A binder for this site has to cover a mostly hydrophobic helical surface while also satisfying an acidic loop right beside it. The target is a Solidesulfovibrio response regulator with CheY-like receiver, AAA-type ATPase and DNA-binding domains, of which this sequence may be just one. All structures were computed rather than measured, and the effect of each replacement was inferred from how the predicted interface scored.

Target: MEHCVNRPKATLCIAERNANIRELLRREFAREGYGVVTAGSGAEVLMRLASPVGVDLLVLDDEIADPDGGSLVPLLTRLYPELAVVLHVYAGADAAGQGLRQVEKGGDFERLKAVVGEVLGAQAQAK

Starting 65-residue minibinder: DEEEREMKEAIKLAVRIIRRGDELDEESLKRELREKVKEYGIDEKYFKIALRILSRAVARLEARR

Predicted starting complex, target first:
Amino acid sequence: MEHCVNRPKATLCIAERNANIRELLRREFAREGYGVVTAGSGAEVLMRLASPVGVDLLVLDDEIADPDGGSLVPLLTRLYPELAVVLHVYAGADAAGQGLRQVEKGGDFERLKAVVGEVLGAQAQAK
Amino acid sequence: DEEEREMKEAIKLAVRIIRRGDELDEESLKRELREKVKEYGIDEKYFKIALRILSRAVARLEARR
């Protein structure tokens, strides 16, 4: 509380299986002024979304499945239809993200940060 | 980690109930979740997390009616 503004510009859930990449992403988005929670698995994603804190956007690694081994995206669409989701995918990954923005994993995170901002901006305009 | 595994198991049970697409009422689904959580010896705090997820699914079904 002593160092934080109580109103981040948005709260993100960063779902990434690789712990090192997950921490790097957390730092990158926190630096941009977002509140950030992280998840290393589909179960953790669901736990974060069930939290009263609220999540405005999920950055979802395409290797993360739901806890029962199914695709997480259809489950999330069913449970949280208003949740903005950006897929963070390897090159050549399935592009059938059901109309979701996809960002190819690369050497830096500037593209991902730009897309997250675009999606959040579009949600605010659609209100 | 045993706590992480326990949390994952509780949430998996809720997801399985949700995906079954039962026509059962909310109280029947919650009772089933509690019975399975108890059967597996899962801590009450993880039951509460799983219950919030299940209740969300039920609320989504009710909103479509």

The binder's first helix lay across target A43, L46, M47 and L75 and reached the loop carrying D66, P67 and D68. Its third helix met target L46, A50 and L79 through P81. This design was the initial running best.

## Mutant 1

I11->Y changed a residue nestled against target A43, L46 and M47, and R16->H changed one salt-bridged to target D68. The mutant ranked far worse. No reliable complex emerged, though tyrosine may have been too bulky.

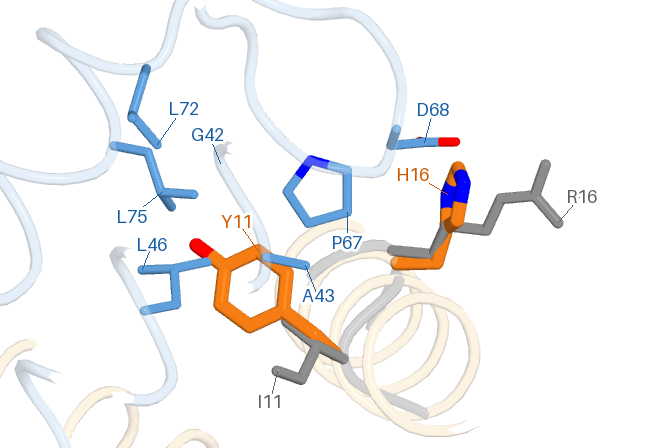
I11->Y and R16->H overlaid on the earlier pose near target A43, L46 and D68, with old side chains gray, new ones orange and target residues blue. Only one of the repeated predictions is pictured each time, with dashes for its possible hydrogen bonds; some don't hold up in repeat predictions, and the text doesn't count them.

## Mutant 2

I11->E put a charge at the hydrophobic patch. Alongside came R19->K, where arginine had bonded to target D66 and the S71 backbone, and R52->N, where arginine had hydrogen-bonded to the target A50 backbone. Predicted affinity was much lower. Although K19 paired with both loop aspartates, N52 had no stable partner and E11 lost target L46 and M47, a surface probably ill suited to a carboxylate.

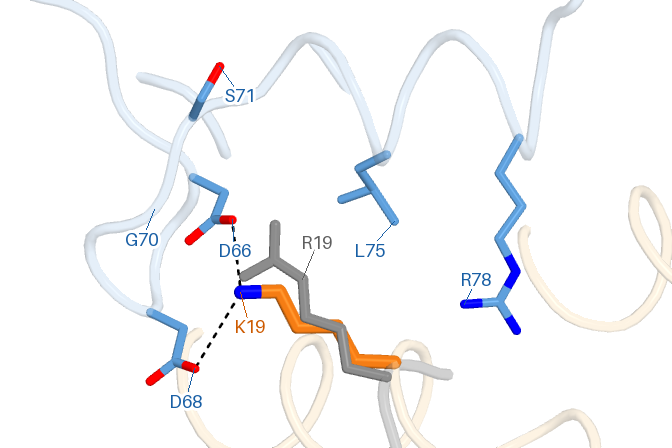
R19->K beside target D66, D68 and R78.

## Mutant 3

E4->Q removed a negative charge near target E44, I11->L reshaped the residue on the hydrophobic patch, and I18->V shortened one whose backbone bonded to target R78. The combination underperformed badly in silico. V18 kept that bond, but L11 traded target L46 and M47 for P67, suggesting that branching mattered as well as hydrophobicity.

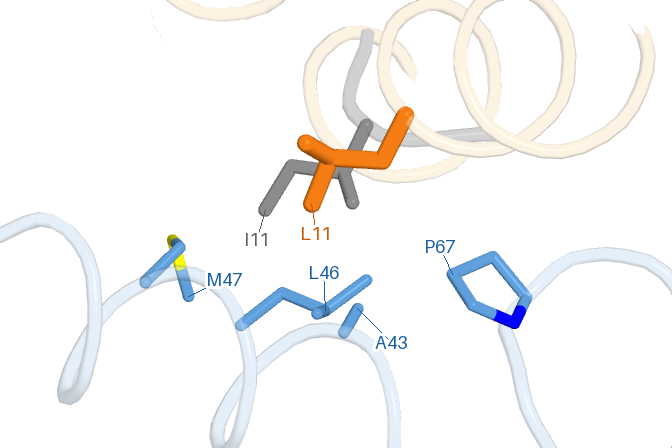
I11->L among target A43, L46, M47 and P67.

## Mutant 4

K8->R, I49->T and R52->T replaced residues that respectively touched target A43, grazed M47 and bonded to the A50 backbone. Predicted binding was reduced. Each new side chain met the same partner, but the hydrogen bond disappeared and binder M7 left target A43. Either loss could have contributed.

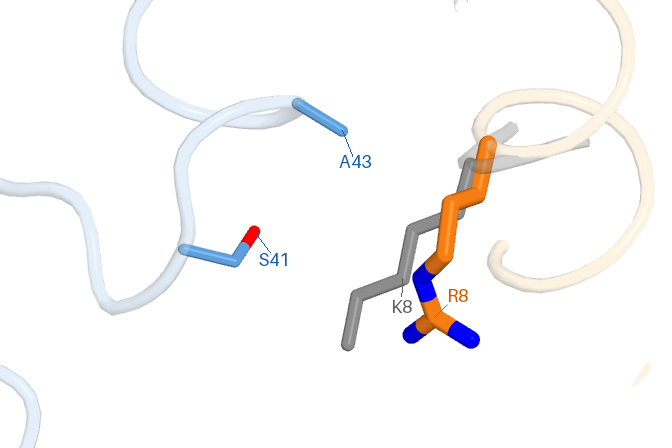
K8->R near target S41 and A43.

## Mutant 5

K8->Y altered the contact with target A43, and R16->Q the salt bridge to target D68. Predicted binding was essentially unchanged. Y8 added packing and a hydrogen bond to the target P67 backbone, while Q16 hydrogen-bonded to D68. The salt bridge may have been dispensable, or the new contacts may have offset its loss. Neither replacement was kept.

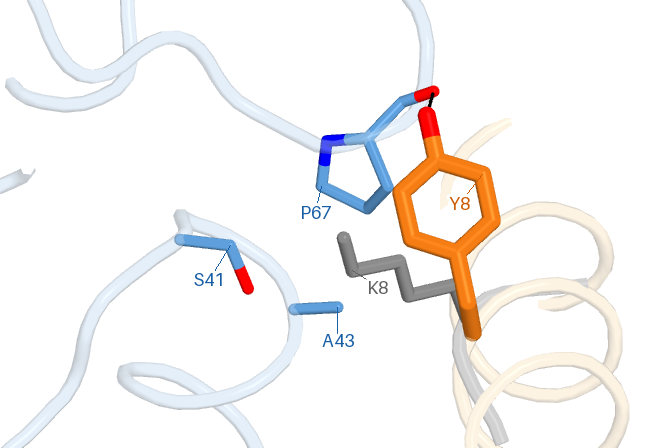
K8->Y near target S41, A43 and P67.

## Mutant 6

R16->K and R52->K exchanged the arginines bonded to target D68 and A50, while I49->F enlarged a residue skimming target M47. This ranked far below the running best. The binder could not be placed reliably, so contacts offered no explanation.

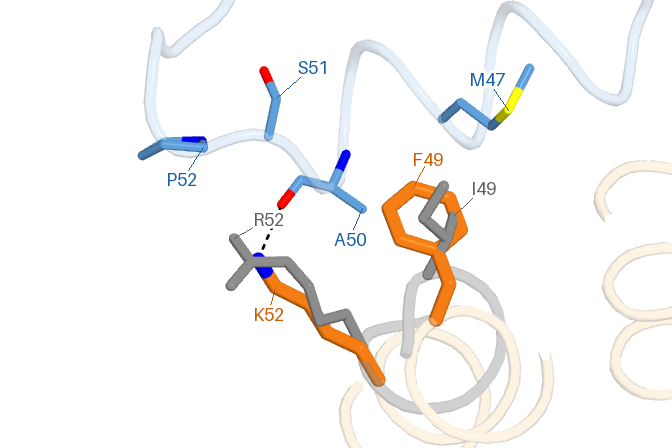
I49->F and R52->K beside target M47, A50 and P52.

## Mutant 7

K8->I, I18->L and I49->L changed the residues facing target A43, R78 and M47, respectively. Predicted affinity fell sharply. Without a dependable model of the complex, the cause remained unclear.

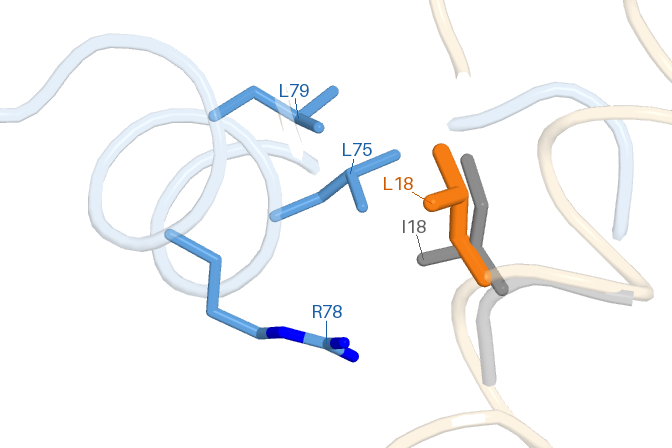
I18->L near target L75, R78 and L79.

## Mutant 8

I11->L at the hydrophobic patch was combined with R16->H at the salt bridge to target D68 and I49->M at the edge of target M47. The mutant greatly underperformed in silico. Its placement was uncertain, although the leucine shared with mutant 3 was a plausible suspect.

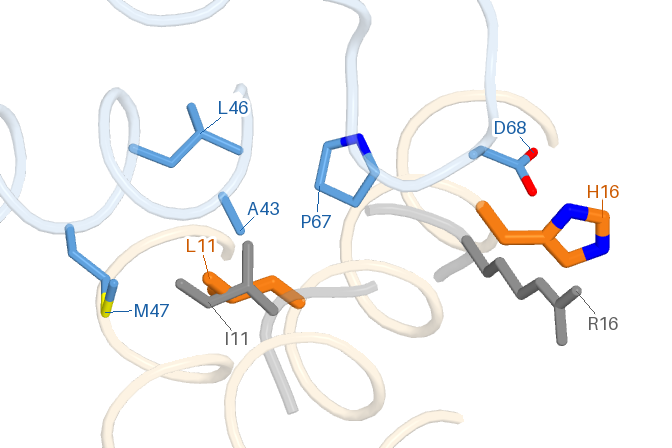
I11->L and R16->H near target A43, L46, M47 and D68.

## Mutant 9

I11->V trimmed the side chain on target A43, L46 and M47, and K12->E reversed a charge lying against target P67 and D68. The pair ranked worse. V11 retained A43 and L46, whereas E12 touched only P67. Repulsion from the acidic loop seemed likely, though the two replacements were not separated.

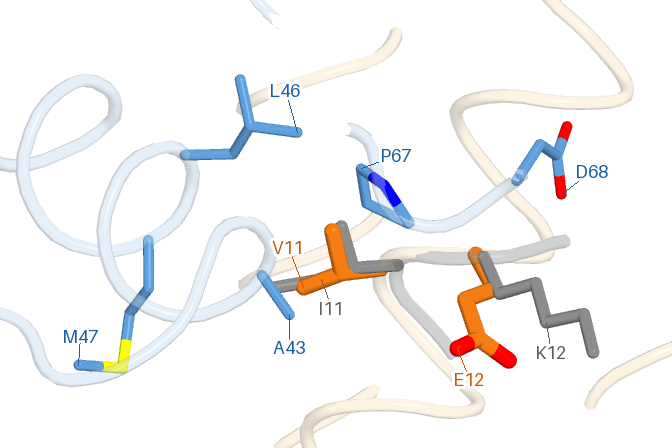
I11->V and K12->E near target A43, L46, P67 and D68.

## Mutant 10

V15->M lengthened a residue resting on target P67 and L75, while I53->V shortened one on target L46. Predicted binding was greatly reduced. No trustworthy arrangement was found; crowding at position 15 and a gap at 53 were both possible.

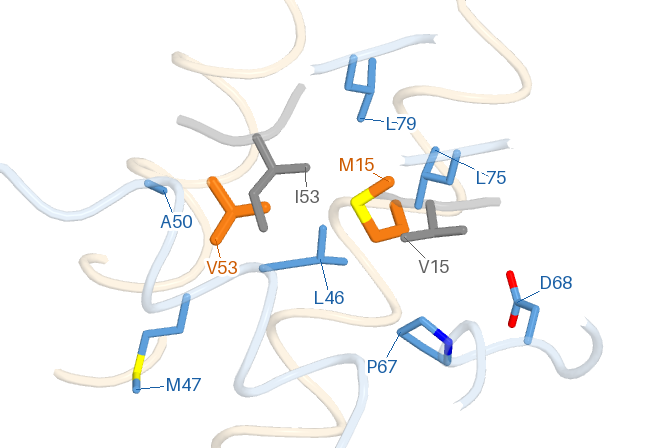
V15->M and I53->V near target L46, P67 and L75.

## Mutant 11

I11->V returned at the hydrophobic patch, now with V15->R at the contact with target P67 and L75. The result ranked far worse. The complex was poorly defined, perhaps because a long, charged arginine could not fit valine's nonpolar niche.

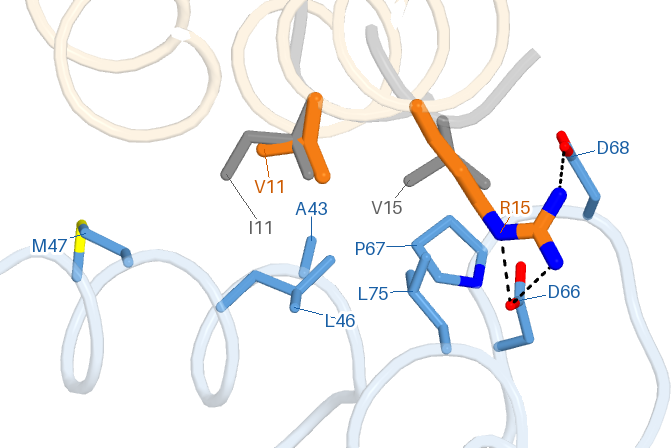
V15->R and I11->V near target A43, L46, P67 and L75.

## Mutant 12

I11->T brought a hydroxyl to the hydrophobic patch, and R52->P removed the side chain bonded to target A50. Predicted affinity dropped steeply. T11 touched target A43 and P67 but lost L46 and M47, and the new proline only brushed A50. Added polarity and proline's tendency to disrupt helices could both have hurt.

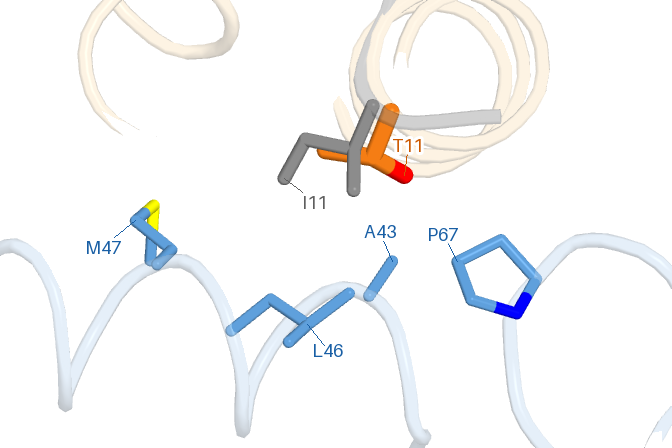
I11->T among target A43, L46, M47 and P67.

## Mutant 13

I11->Y and R19->Y placed aromatic rings at the hydrophobic patch and the salt bridge to target D66. In silico, this underperformed by a wide margin. It yielded no credible binding geometry, echoing the possible crowding in mutant 1.

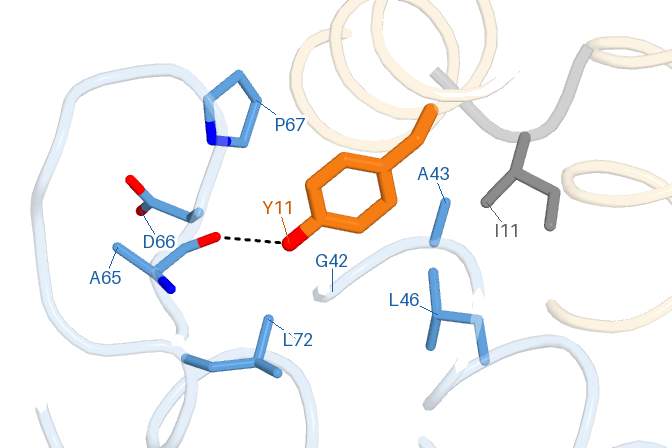
I11->Y near target A43, L46, P67 and L72.

## Mutant 14

K8->R, I18->E and R52->Y changed the partners of target A43, R78 and A50, respectively. Predicted binding was much reduced. The modelled interface was too uncertain to show why.

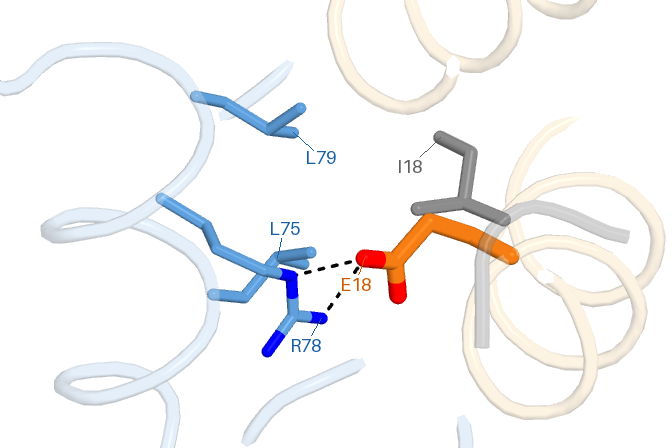
I18->E near target L75, R78 and L79.

## Mutant 15

K8->N shortened the residue on target A43, and R19->K replaced the arginine bonded to target D66 and the S71 backbone. The mutant ranked better and became the running best, carrying both replacements forward. N8 still touched A43, while K19 formed salt bridges with both D66 and D68. Engaging both acids plausibly helped, though lysine was never tested alone and had not rescued mutant 2.

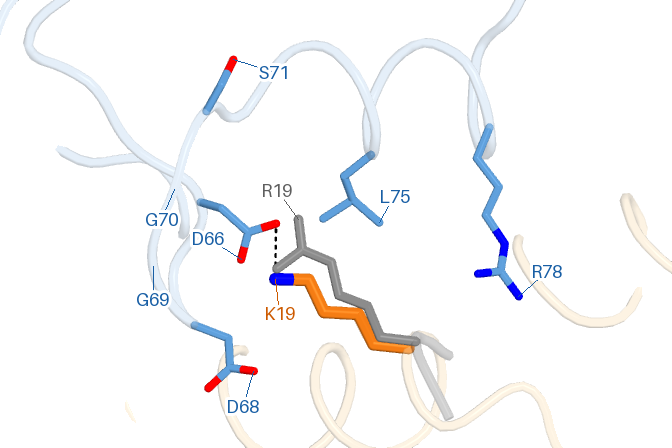
R19->K beside target D66, D68 and S71.

## Mutant 16

N8->D added a charge next to target A43, and I18->E added another where the binder backbone bonded to target R78. Predicted affinity was lower than for the running best. E18 formed a salt bridge with R78, but the backbone bond vanished and binder I53 left target L46. The new ion pair apparently did not repay those losses.

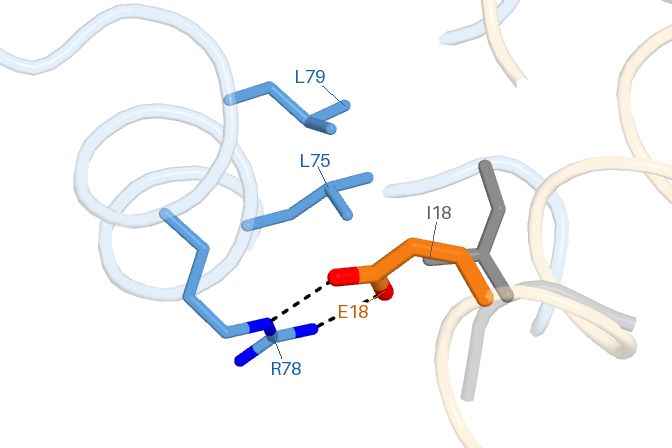
I18->E beside target L75, R78 and L79.

## Mutant 17

V15->I enlarged the residue on target P67 and L75, and K19->E reversed the charge paired with target D66 and D68. Together they ranked far worse. No convincing complex was predicted, consistent with repulsion from the aspartates, crowding at position 15, or both.

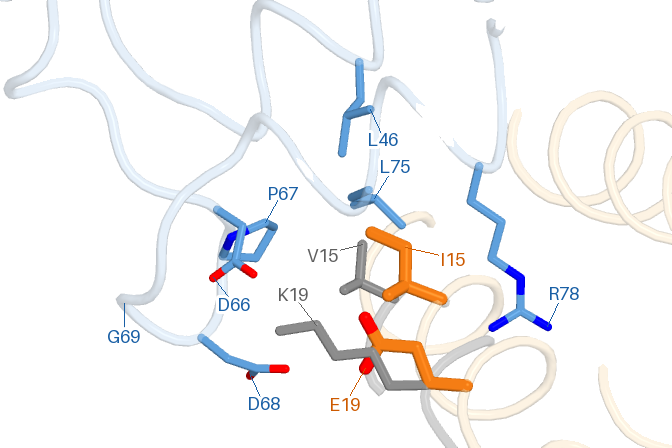
K19->E and V15->I near target D66, P67, D68 and L75.

## Mutant 18

I11->V trimmed the residue on target A43, L46 and M47. With it came K12->L, where lysine now touched only target P67, and R60->Q, where arginine lay against target L79 and P81. The mutant outperformed the running best in silico, and all three replacements were kept. V11 held A43 and L46, L12 covered P67 and D68, Q60 preserved arginine's contacts, and binder M7 regained target A43. Comparison with mutant 9 suggested that leucine suited the loop better than glutamate, although Q60 may also have contributed.

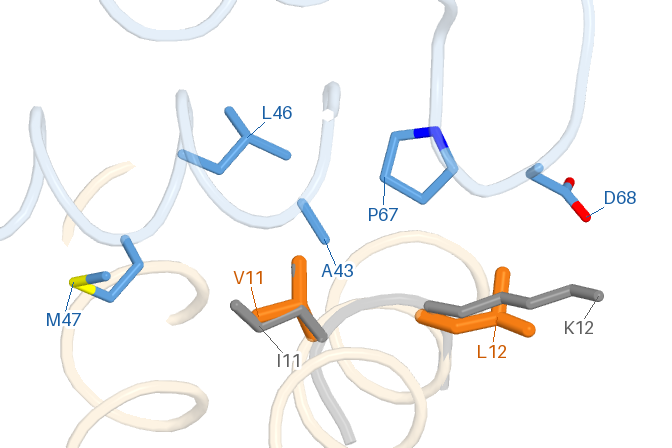
I11->V and K12->L near target A43, L46, P67 and D68.

## What the predictions favor

Mutant 18 was the overall best. Carrying K8->N, I11->V, K12->L, R19->K and R60->Q, it ranked far better than the start and had a confidently predicted interface.

Final design: DEEEREMNEAVLLAVRIIKRGDELDEESLKRELREKVKEYGIDEKYFKIALRILSRAVAQLEARR

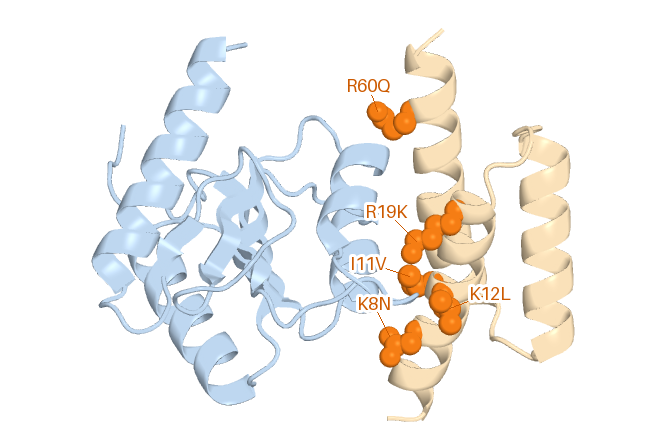
The final complex, with the target pale blue, the binder pale orange and side chains that differ from the start as orange spheres.

On the binder's first helix, the predictions favor compact, branched hydrophobic residues: valine or isoleucine at 11 to reach target A43 and L46, and valine at 15 against target L75. Toward the target's acidic loop, they favor leucine at 12 over P67, lysine at 19 between D66 and D68, and a hydrogen-bond donor such as arginine at 16. Binder position 8 appeared more permissive.

The best design also kept I18 against target R78 and, on the third helix, I49 and I53 against target M47 and L46. Binder R52 and R56 bonded to the target backbone, with R56 also reaching target E82, while neutral glutamine sufficed at 60.

Because replacements always came in groups, the cautions are inferences. The predictions argue against aromatic, polar or leucine side chains at binder position 11, anything larger than valine at 15, negative charges facing the acidic loop, and proline within the third helix.